# Reshaping an antibody Fv against a glyoxalase superfamily protein

We begin with an antibody Fv that has no settled place to sit: its modelled complex gives no trustworthy pose. Its target is a protein of the glyoxalase/bleomycin resistance protein/dioxygenase superfamily, possibly a single domain of it.

The target sequence: MTIRRVVPDIRCDDLDGSRRFYGLLGFVEVMNLGWVTTLASPSNPTAQLTLMGEDATAAVHPDMSIEVDDVDAVYATVVAAGAEIVHPLQDEEWGVRRFFVRDPNGQVVNVVGHL

The starting design: VH: QVQLVQSGAEVKKPGSSVKVSCKASGGDFKFYRDGWVRQAPGQGLEWVGSVIDLLDRINYARKFQGRVTITADKSSNIAYMELTSLRFEDTAVYYCAREELRVAGYDDEDDDDPKDVWGQGTTVTVSS VL: QSALTQPPSASGSPGQSVTISCTGTYNKVRKLFDVSWYQQHAGKVPKLMIFESSKRPSGVPDRFSGSKSGNTASLTVSGLQAEDEADYYCSSNLNGKMQRVFGGGTKLTVL

Computed backbone of the complex, before any changes:
């Protein structure tokens, strides 16, 4: 089981303003679907963040995304530990398999794998 | 100005494989997405897959998953698309295209043109 | 994943305007985003005419314009000229990270 990335998810009321701000810091836009944009550092591609508007596919916005190589194994582990699942484990139309889990501090973690 | 030059036409038998190359030259390539698009005779354009150089992240169209592999040799600036288990319906012209990735927020401020460059196409004919 | 639907053909006389539509059939909460339009003359490589739904690359005449409303994008060719006779394709990122789709294409005939 391998964690591949940890990415802050930033909820934005003004996505275009937020894109401009992080552009000042030198981020390159590597994905944009309108409501969600992934930014990466050109000097260190593992330094990423996601800017999010409203996600109509989930009841809550995550605070961070953790990409893992085996999302089902992680799900089984956290369920066995009694963690609070706040978005069910499922495939999403855009080609990922994910669930959301709440950490002990109330943060929402999007645990995700690519299909 | 950046140019994409693709490998030459190929004739292949059903069940075999083809590997098309796309060499980028000229211009200043900082960060980009390389895409592959095909066009069967008399048909429209069909996306095959792409790779984002910065992330080494590859996405394939579902129709081709399991049969297509997209790779790049960054030292020679050559991208490749390999399609296996060829069928008669894979007969098409295969294009590579390169899009430069933008600094975040760029599109709100300027009318700068995208750097969307296409190769000349590679004809792949699958025939017995 | 959703397809982009274009009319298979369109026509107009020189000097008229023609509008080609591109409609996404993806889910109701996702609108068309970052729509591109390509022109392809017979035997030629596609040429980008519109990007980001409404912007023109340098060298593309201003008689080519793009717009988007809801889940439909439009390419309008005004002051139609004989050289505008070509196939036109829309493209967009409708679903999934980094996956693109193309419309089926519209053959524009100048009468």
């Amino acid at each position: 089981m391998t964690i591949r990335r940890v990415v802050p998810d930033i909820r934005c009321d003004d996505l275009d303003g937020s894109r401009r701000f992080y552009g000042l810091l030198g981020f390159v836009e590597v994905m944009n679907l309108g409501w969600v944009t992934t930014l990466a550092s050109p000097s260190n591609p593992t330094a990423q963040l996601t800017l999010m508007g409203e996600d109509a596919t989930a009841a809550v916005h995550p605070d961070m995304s953790i990409e893992v190589d085996d999302v089902d194994a992680v799900y089984a582990t956290v369920v066995a530990a009694g963690a609070e699942i706040v978005h069910p484990l499922q495939d999403e139309e855009w080609g990922v398999r994910r669930f959301f889990v709440r950490d002990p501090n109330g943060q929402v973690v999007n645990v995700v794998g690519h299909l | 100005q950046v140019q994409l030059v693709q490998s030459g036409a190929e004739v292949k038998k059903p069940g075999s494989s083809v590997k098309v190359s796309c060499k980028a030259s000229g211009g200043d390539f900082k960060f980009y997405r390389d895409g592959w698009v095909r066009q069967a005779p008399g048909q429209g354009l069909e996306w095959v897959g792409s790779v984002i150089d910065l992330l080494d992240r590859i996405n394939y169209a579902r129709k081709f998953q399991g049969r297509v592999t997209i790779t790049a040799d960054k030292s020679s600036n050559i991208a490749y698309m390999e399609l296996t288990s060829l069928r008669f319906e894979d007969t098409a012209v295969y294009y590579c295209a390169r899009e430069e990735l933008r600094v975040a927020g760029y599109d709100d401020e300027d009318d700068d043109d995208p750097k969307d460059v296409w190769g000349q196409g590679t004809t792949v004919t699958v025939s017995s | 994943q959703s397809a982009l639907t274009q009319p298979p053909s369109a026509s107009g006389s020189p000097g008229q305007s023609v509008t080609i539509s591109c409609t996404g059939t993806y889910n109701k909460v996702r609108k068309l985003f970052d729509v591109s339009w390509y022109q392809q003359h017979a035997g030629k490589v596609p040429k980008l005419m519109i990007f980001e739904s409404s912007k023109r690359p340098s060298g593309v005449p201003d008689r080519f314009s793009g717009s988007k409303s809801g889940n439909t994008a439009s390419l309008t060719v005004s002051g139609l000229q004989a050289e505008d006779e070509a196939d036109y394709y829309c493209s967009s990122n409708l679903n999934g990270k980094m996956q693109r789709v193309f419309g089926g294409g519209t053959k524009l005939t100048v009468l």

Every structure and every effect on binding we discuss is a computed judgment, with nothing measured. H: and L: mark the binder's heavy and light chains, each numbered sequentially, and unprefixed residues belong to the target. Each variant is built on, and compared with, the best design so far, the incumbent.

## L:L32H

For the L:L32H variant, the predicted strength of binding shrinks. This CDR-L1 replacement trades leucine for a polar ring, but neither version settles on the target, so we have no contacts to explain the decline. The starting design stays.

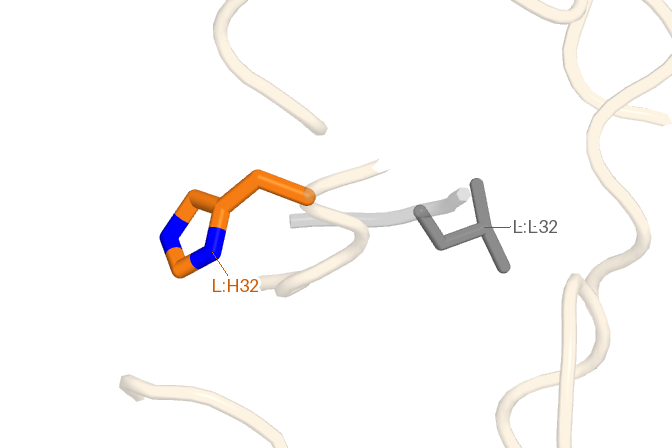
L:L32H, with no target residue near enough to draw; close-ups show the old side chain in gray, the new in orange and target residues in blue. Each close-up shows one of several predicted models, with close polar atoms joined by dashes; only those that persist from model to model count as bonds in the text.

## L:D34L

Engineered into the incumbent, L:D34L tightens predicted binding greatly. With aspartate at this CDR-L1 position there is no reliable pose; with leucine there is one, and L:Leu34 rests against the target's Asn32, Leu33 and Gly34. Burying a carboxylate is costly, so a nonpolar side chain plausibly suits this uncharged stretch better. We carry it forward.

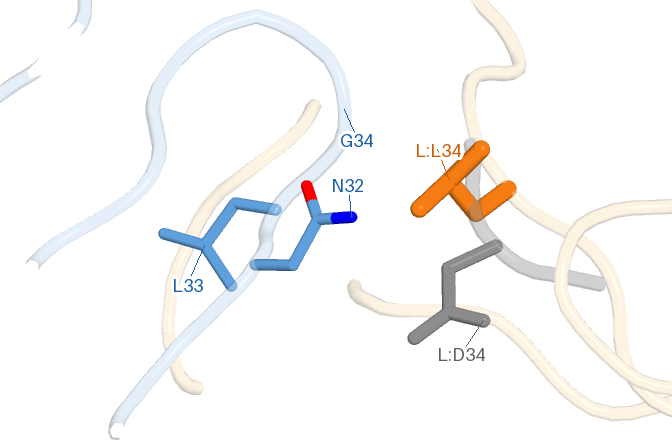
L:D34L beside the target's Asn32, Leu33 and Gly34.

## L:V29N

As a variant of the incumbent, L:V29N is predicted to be a weaker binder. Neither valine nor asparagine holds a steady target contact from this CDR-L1 position, although L:Lys97 loses its contact with Glu93. The effect may be indirect, through loop shape. Valine stays.

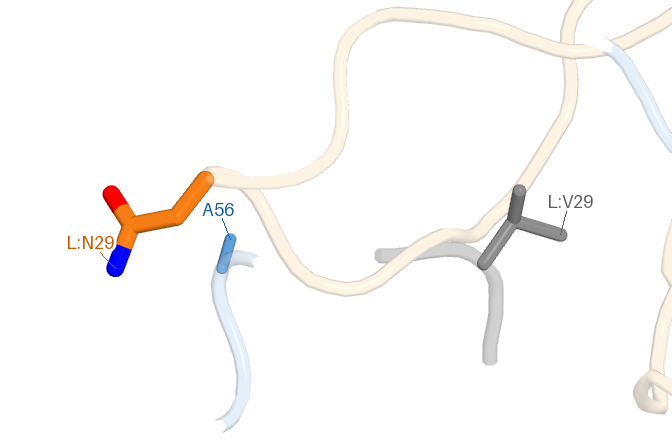
L:V29N near the target's Ala56.

## L:F33M

L:F33M against the incumbent: weaker, by prediction. In CDR-L1, L:Phe33 lies against Gly34 and Trp35, while methionine reaches only Trp35. Farther off, H:Ala104 leaves Arg19. A flat, rigid ring probably covers this surface better than a flexible chain, and we keep phenylalanine.

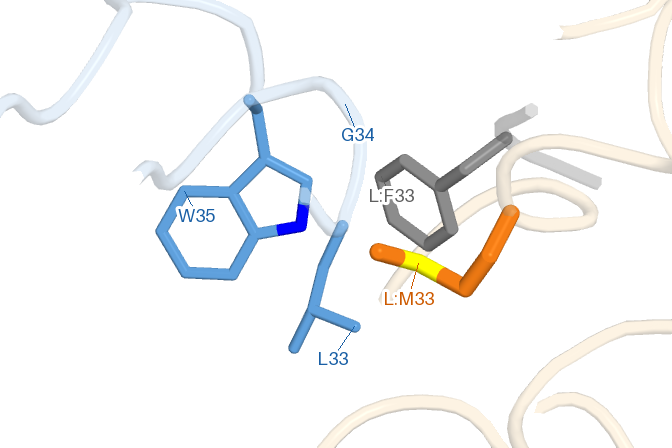
L:F33M with the target's Leu33, Gly34 and Trp35.

## H:L101I

Predicted affinity after H:L101I stands far below that of the incumbent. H:Leu101, in CDR-H3, sits against Val30 on a target strand; isoleucine merely grazes Glu29. H:Leu54 also loses Val28, and H:Ala104 loses Arg19. The two side chains are isomers, so the likely problem is shape: branching next to the backbone may fit poorly against this strand. Leucine remains.

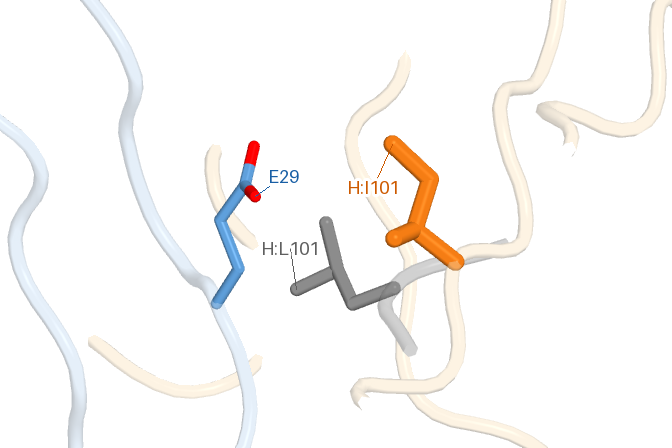
H:L101I beside the target's Glu29.

## L:G96I

L:G96I is likely to benefit binding relative to the incumbent. Glycine in CDR-L3 offers just a backbone hydrogen bond to Trp35. Isoleucine nestles against Met31, Trp94 and Val96, and its backbone hydrogen-bonds to that of Trp94. Filling this hydrophobic patch is a reasonable explanation.

Notice that the pose shifts too. H:Phe31 and H:Val103 meet Val28, while H:Leu54 leaves Val28 and Val30. H:Arg57 moves away from the like-charged Arg5, but H:Arg102 approaches Arg19. This variant becomes the incumbent.

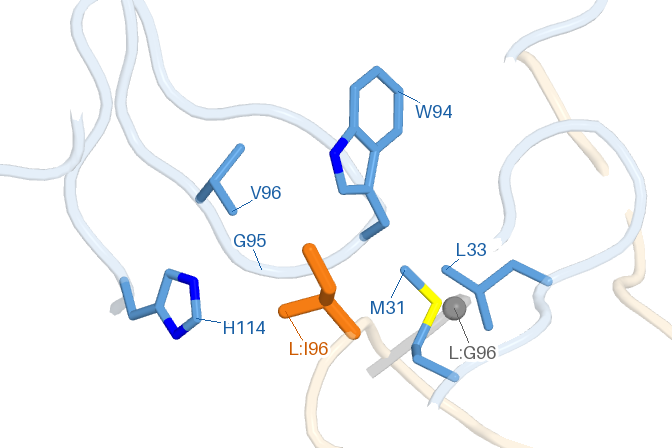
L:G96I among the target's Met31, Leu33, Trp94, Gly95, Val96 and His114.

## H:Y106F and L:V29M

For the variant combining H:Y106F and L:V29M, the predicted strength of binding holds about steady. In CDR-H3, phenylalanine leans on Leu24 just as tyrosine does, suggesting that the ring makes this contact.

In the current pose, L:Val29 touches Thr57 and hydrogen-bonds through its backbone to Glu93. Methionine only brushes Glu93, and neighboring L:Arg30 loses its Trp35 contact and Asp55 salt bridge. We cannot tell whether both replacements are neutral or offset each other. Neither is kept.

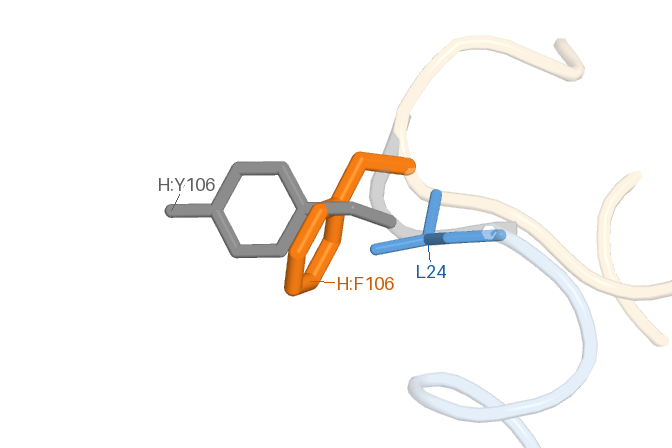
H:Y106F beside the target's Leu24.

## H:A104R

Engineered into the incumbent, H:A104R is predicted to tighten binding. Yet this CDR-H3 position gives up contacts: alanine touches Arg20 and forms a backbone hydrogen bond with Leu24, whereas arginine hardly meets Arg20.

So we look along the loop. The backbone hydrogen bond with Glu29 passes from H:Arg102 to H:Leu101, H:Val103 moves from Val28 to Arg19, and H:Arg102 no longer crowds the positive Arg19. The gain may come from this rearrangement and its relief of repulsion. We adopt the replacement.

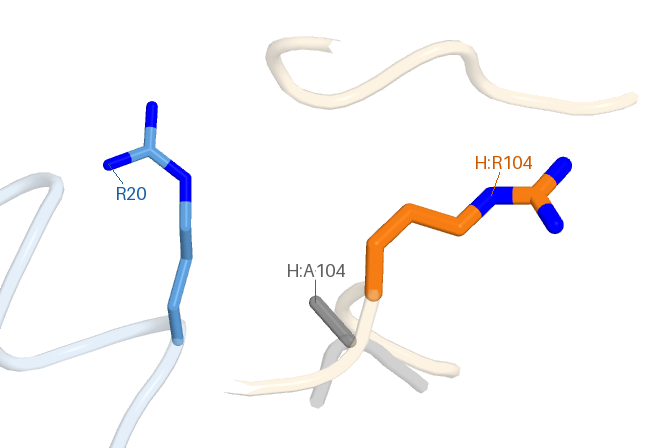
H:A104R near the target's Arg20.

## H:D108L and L:R30H

As a variant of the incumbent, the pairing of H:D108L and L:R30H is a stronger predicted binder. Position H:108, in CDR-H3, makes no lasting target contact with either side chain.

In CDR-L1, histidine preserves arginine's packing with Trp35, Asp55 and Trp94, and its backbone hydrogen bond to Glu93. It adds Ala56, drops the packing with Glu93 and the hydrogen bond to Glu54's backbone, and exchanges the Asp55 salt bridge for a hydrogen bond. Meanwhile L:Phe33 gains Trp35 and H:Leu101 loses Val28. A compact polar ring may fit well by these tryptophans, but we cannot credit either replacement alone. Both go forward.

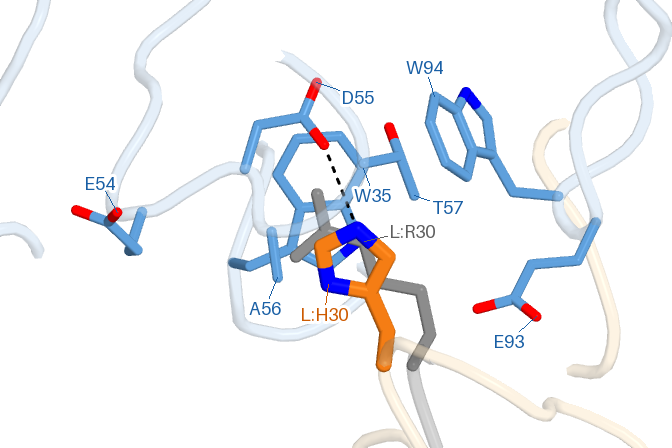
L:R30H with the target's Trp35, Glu54, Asp55, Ala56, Thr57, Glu93 and Trp94.

## H:R33S and L:F33H

H:R33S with L:F33H, against the incumbent: weaker in the model. H:Arg33, in CDR-H1, only skims Val30, and serine has no steady contact. L:Phe33 now spans Leu33, Trp35 and Trp94, while histidine retains only Leu33.

CDR-H3 also slips: H:Arg102 returns toward Arg19, rests on Glu29 and takes back the backbone bond from H:Leu101, while H:Val103 loses Arg19 and Glu29. Reduced hydrophobic coverage would echo L:F33M, though either replacement could be responsible. We keep neither.

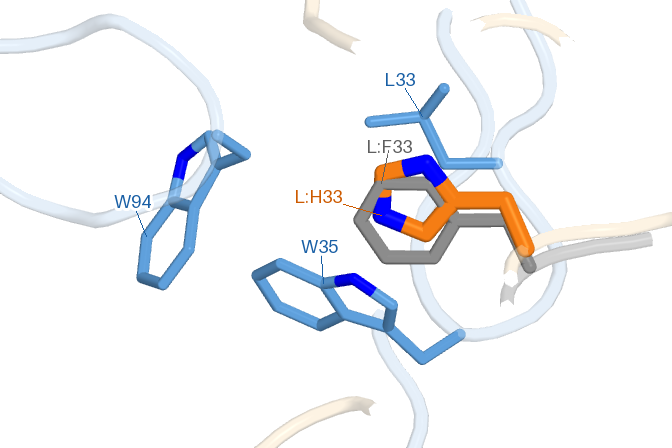
L:F33H with the target's Leu33, Trp35 and Trp94.

## L:N95Q

Predicted affinity after L:N95Q falls far below the incumbent's. L:Asn95, in CDR-L3, rests on Trp94; with glutamine, the complex has no dependable pose. The amide is unchanged and the chain just one methylene longer, which suggests a strict geometric requirement. Asparagine stays.

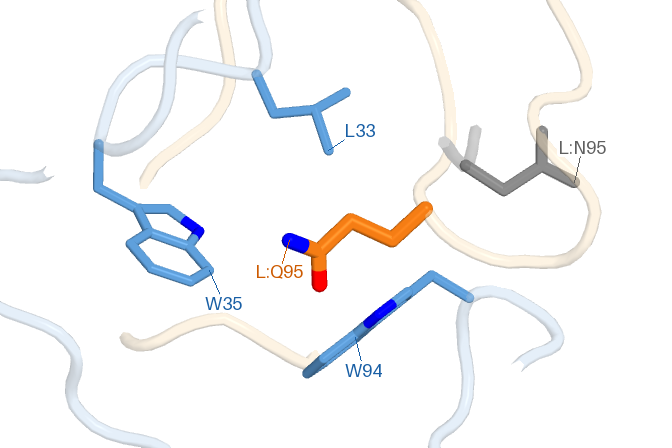
L:N95Q with the target's Leu33, Trp35 and Trp94.

## L:M98Q

L:M98Q is likely neutral for binding relative to the incumbent. Methionine in CDR-L3 contacts Met31 and Asn32; glutamine keeps Met31, and H:Leu101 regains Val28. A polar side chain of similar length seems acceptable here, but the incumbent stands.

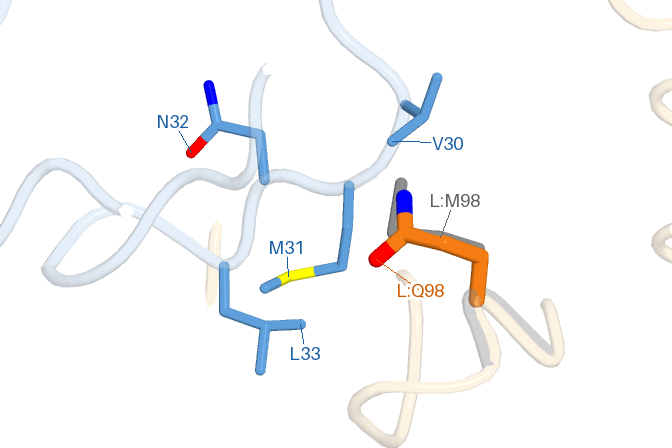
L:M98Q along the target's Val30, Met31, Asn32 and Leu33.

## L:I96Q

For the L:I96Q variant, predicted binding strength drops. Glutamine keeps the backbone bond with Trp94 and the packing with Trp94 and Val96, and even adds contact with Gly95 and His114, including a hydrogen bond to the latter. However, it loses Met31, while L:His30 loses Ala56 and L:Phe33 loses Trp94. The new polar bond apparently cannot repay the lost hydrophobic packing. We retain isoleucine.

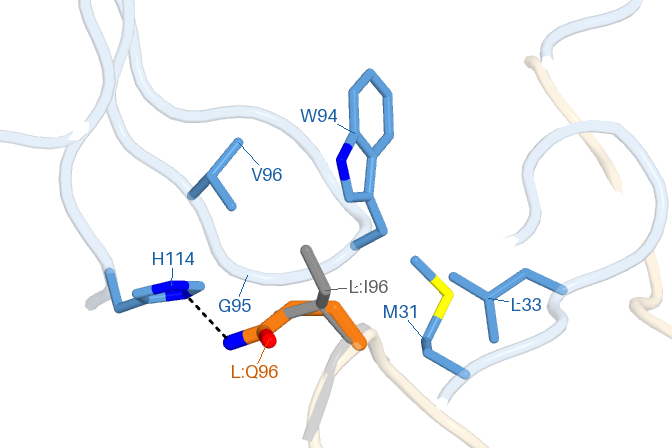
L:I96Q among the target's Met31, Leu33, Trp94, Gly95, Val96 and His114.

## L:N93Q

Engineered into the incumbent, L:N93Q loosens modelled binding. Asparagine at this CDR-L3 position scarcely reaches Leu33, while glutamine packs against it, and H:Val103 picks up Val28. But L:His30 loses Ala56 and L:Phe33 loses Trp35. The longer chain may improve its own contact at the expense of CDR-L1, and we leave it behind.

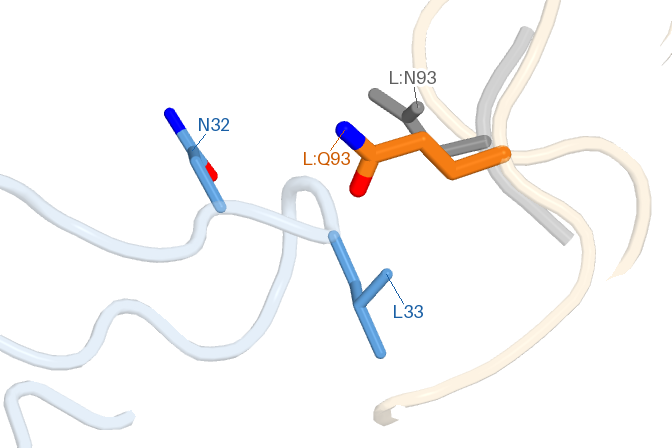
L:N93Q beside the target's Asn32 and Leu33.

## L:N95D

As a variant of the incumbent, L:N95D is predicted to be about equally effective. Aspartate rests on Trp94 as asparagine does, although L:His30 loses Ala56 and L:Phe33 loses Trp35. Those same losses accompany L:N93Q, so they alone do not decide an outcome. Matching asparagine's length and planar polar end seems to matter more than charge. The incumbent is unchanged.

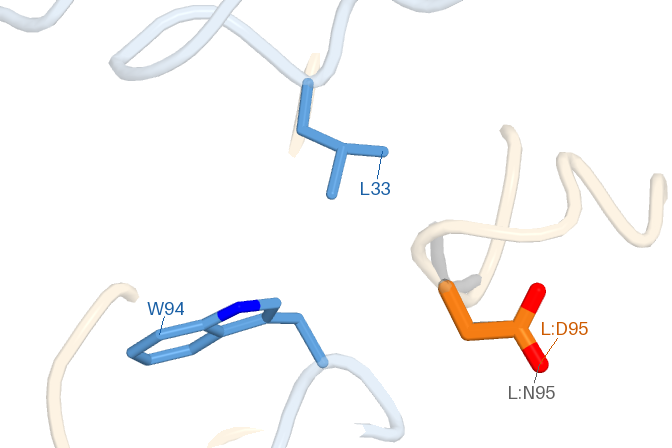
L:N95D with the target's Leu33 and Trp94.

## L:N95L

L:N95L against the incumbent: far weaker, as computed. Asparagine's contact with Trp94 gives way to a complex with no reliable pose. Leucine has similar reach but no polar end. Taken with glutamine and aspartate, this suggests that the position needs both shortness and polarity, perhaps to support the loop beside L:Ile96. We keep asparagine.

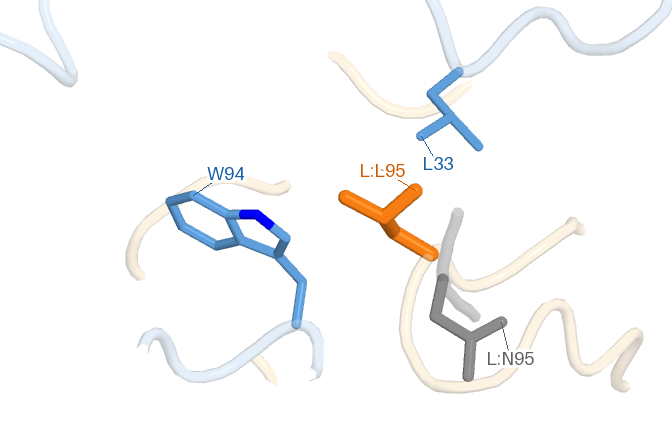
L:N95L with the target's Leu33 and Trp94.

## H:F31D

Expected affinity after H:F31D stands roughly level with that of the incumbent. H:Phe31, in CDR-H1, covers Val28 and Pro42, whereas aspartate makes no stable contact. H:Leu101 picks up Val28 and H:Val103 meets Arg20, while L:Phe33 loses Trp35 and Trp94. The contacts do not fully explain the tolerance, though CDR-H3 may compensate. The replacement is not adopted.

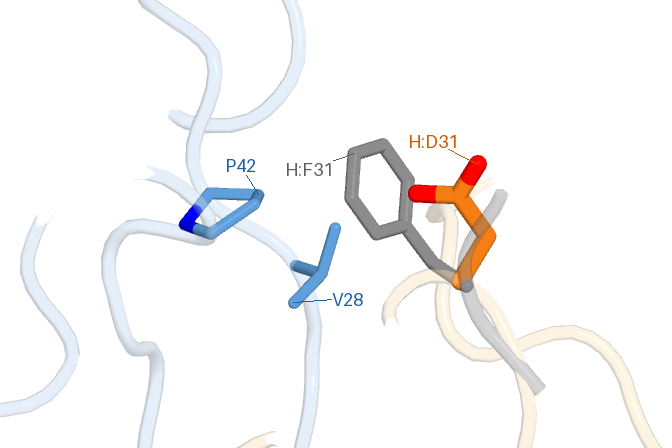
H:F31D with the target's Val28 and Pro42.

## The resulting design

The best design overall carries L:D34L, L:G96I, H:A104R, H:D108L and L:R30H. It has a confidently modelled interface and is predicted to bind far better than the start.

Its sequence: VH: QVQLVQSGAEVKKPGSSVKVSCKASGGDFKFYRDGWVRQAPGQGLEWVGSVIDLLDRINYARKFQGRVTITADKSSNIAYMELTSLRFEDTAVYYCAREELRVRGYDLEDDDDPKDVWGQGTTVTVSS VL: QSALTQPPSASGSPGQSVTISCTGTYNKVHKLFLVSWYQQHAGKVPKLMIFESSKRPSGVPDRFSGSKSGNTASLTVSGLQAEDEADYYCSSNLNIKMQRVFGGGTKLTVL

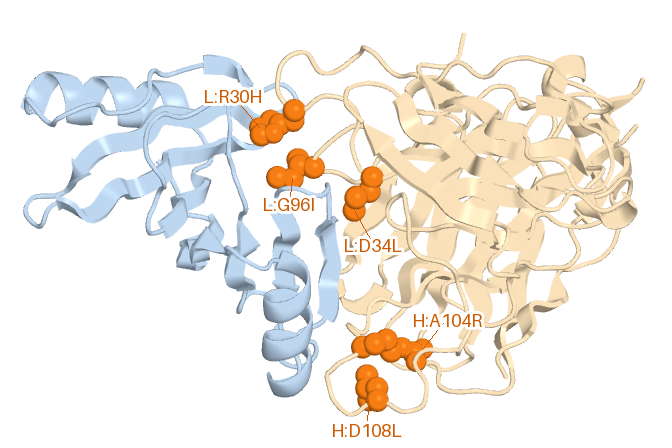
The whole final complex, with the target pale blue, the binder pale orange and the side chains changed from the start as orange spheres.

## What this target wants

The predictions favor hydrophobic coverage of the target's Met31 to Trp35 stretch and nearby Trp94 and Val96. That means leucine at L:34, phenylalanine at L:33 and isoleucine at L:96, whose backbone also bonds to Trp94. They favor a short polar side chain, asparagine or aspartate, at L:95. L:Val29 and L:His30 hold the loops around Asp55 and Glu93, though histidine's benefit is inseparable from that of H:Leu108.

On the heavy chain, the models favor leucine at H:101, bonded backbone to backbone with Glu29, and arginine at H:104, seemingly for how it arranges the loop. An aromatic ring at H:106 meets Leu24, while H:31 and L:98 tolerate polar replacements. Other contacts remain untested, including H:Leu54 and H:Leu55 near Pro42 and Pro45, and the salt bridges from L:Glu52 to Arg19 and L:Lys55 to Asp16.

The predictions argue against aspartate at L:34, methionine at L:33, isoleucine at H:101, asparagine at L:29, glycine or glutamine at L:96, glutamine at L:93, and glutamine or leucine at L:95. Across these models, an added contact helps only if the neighboring loops can accommodate it.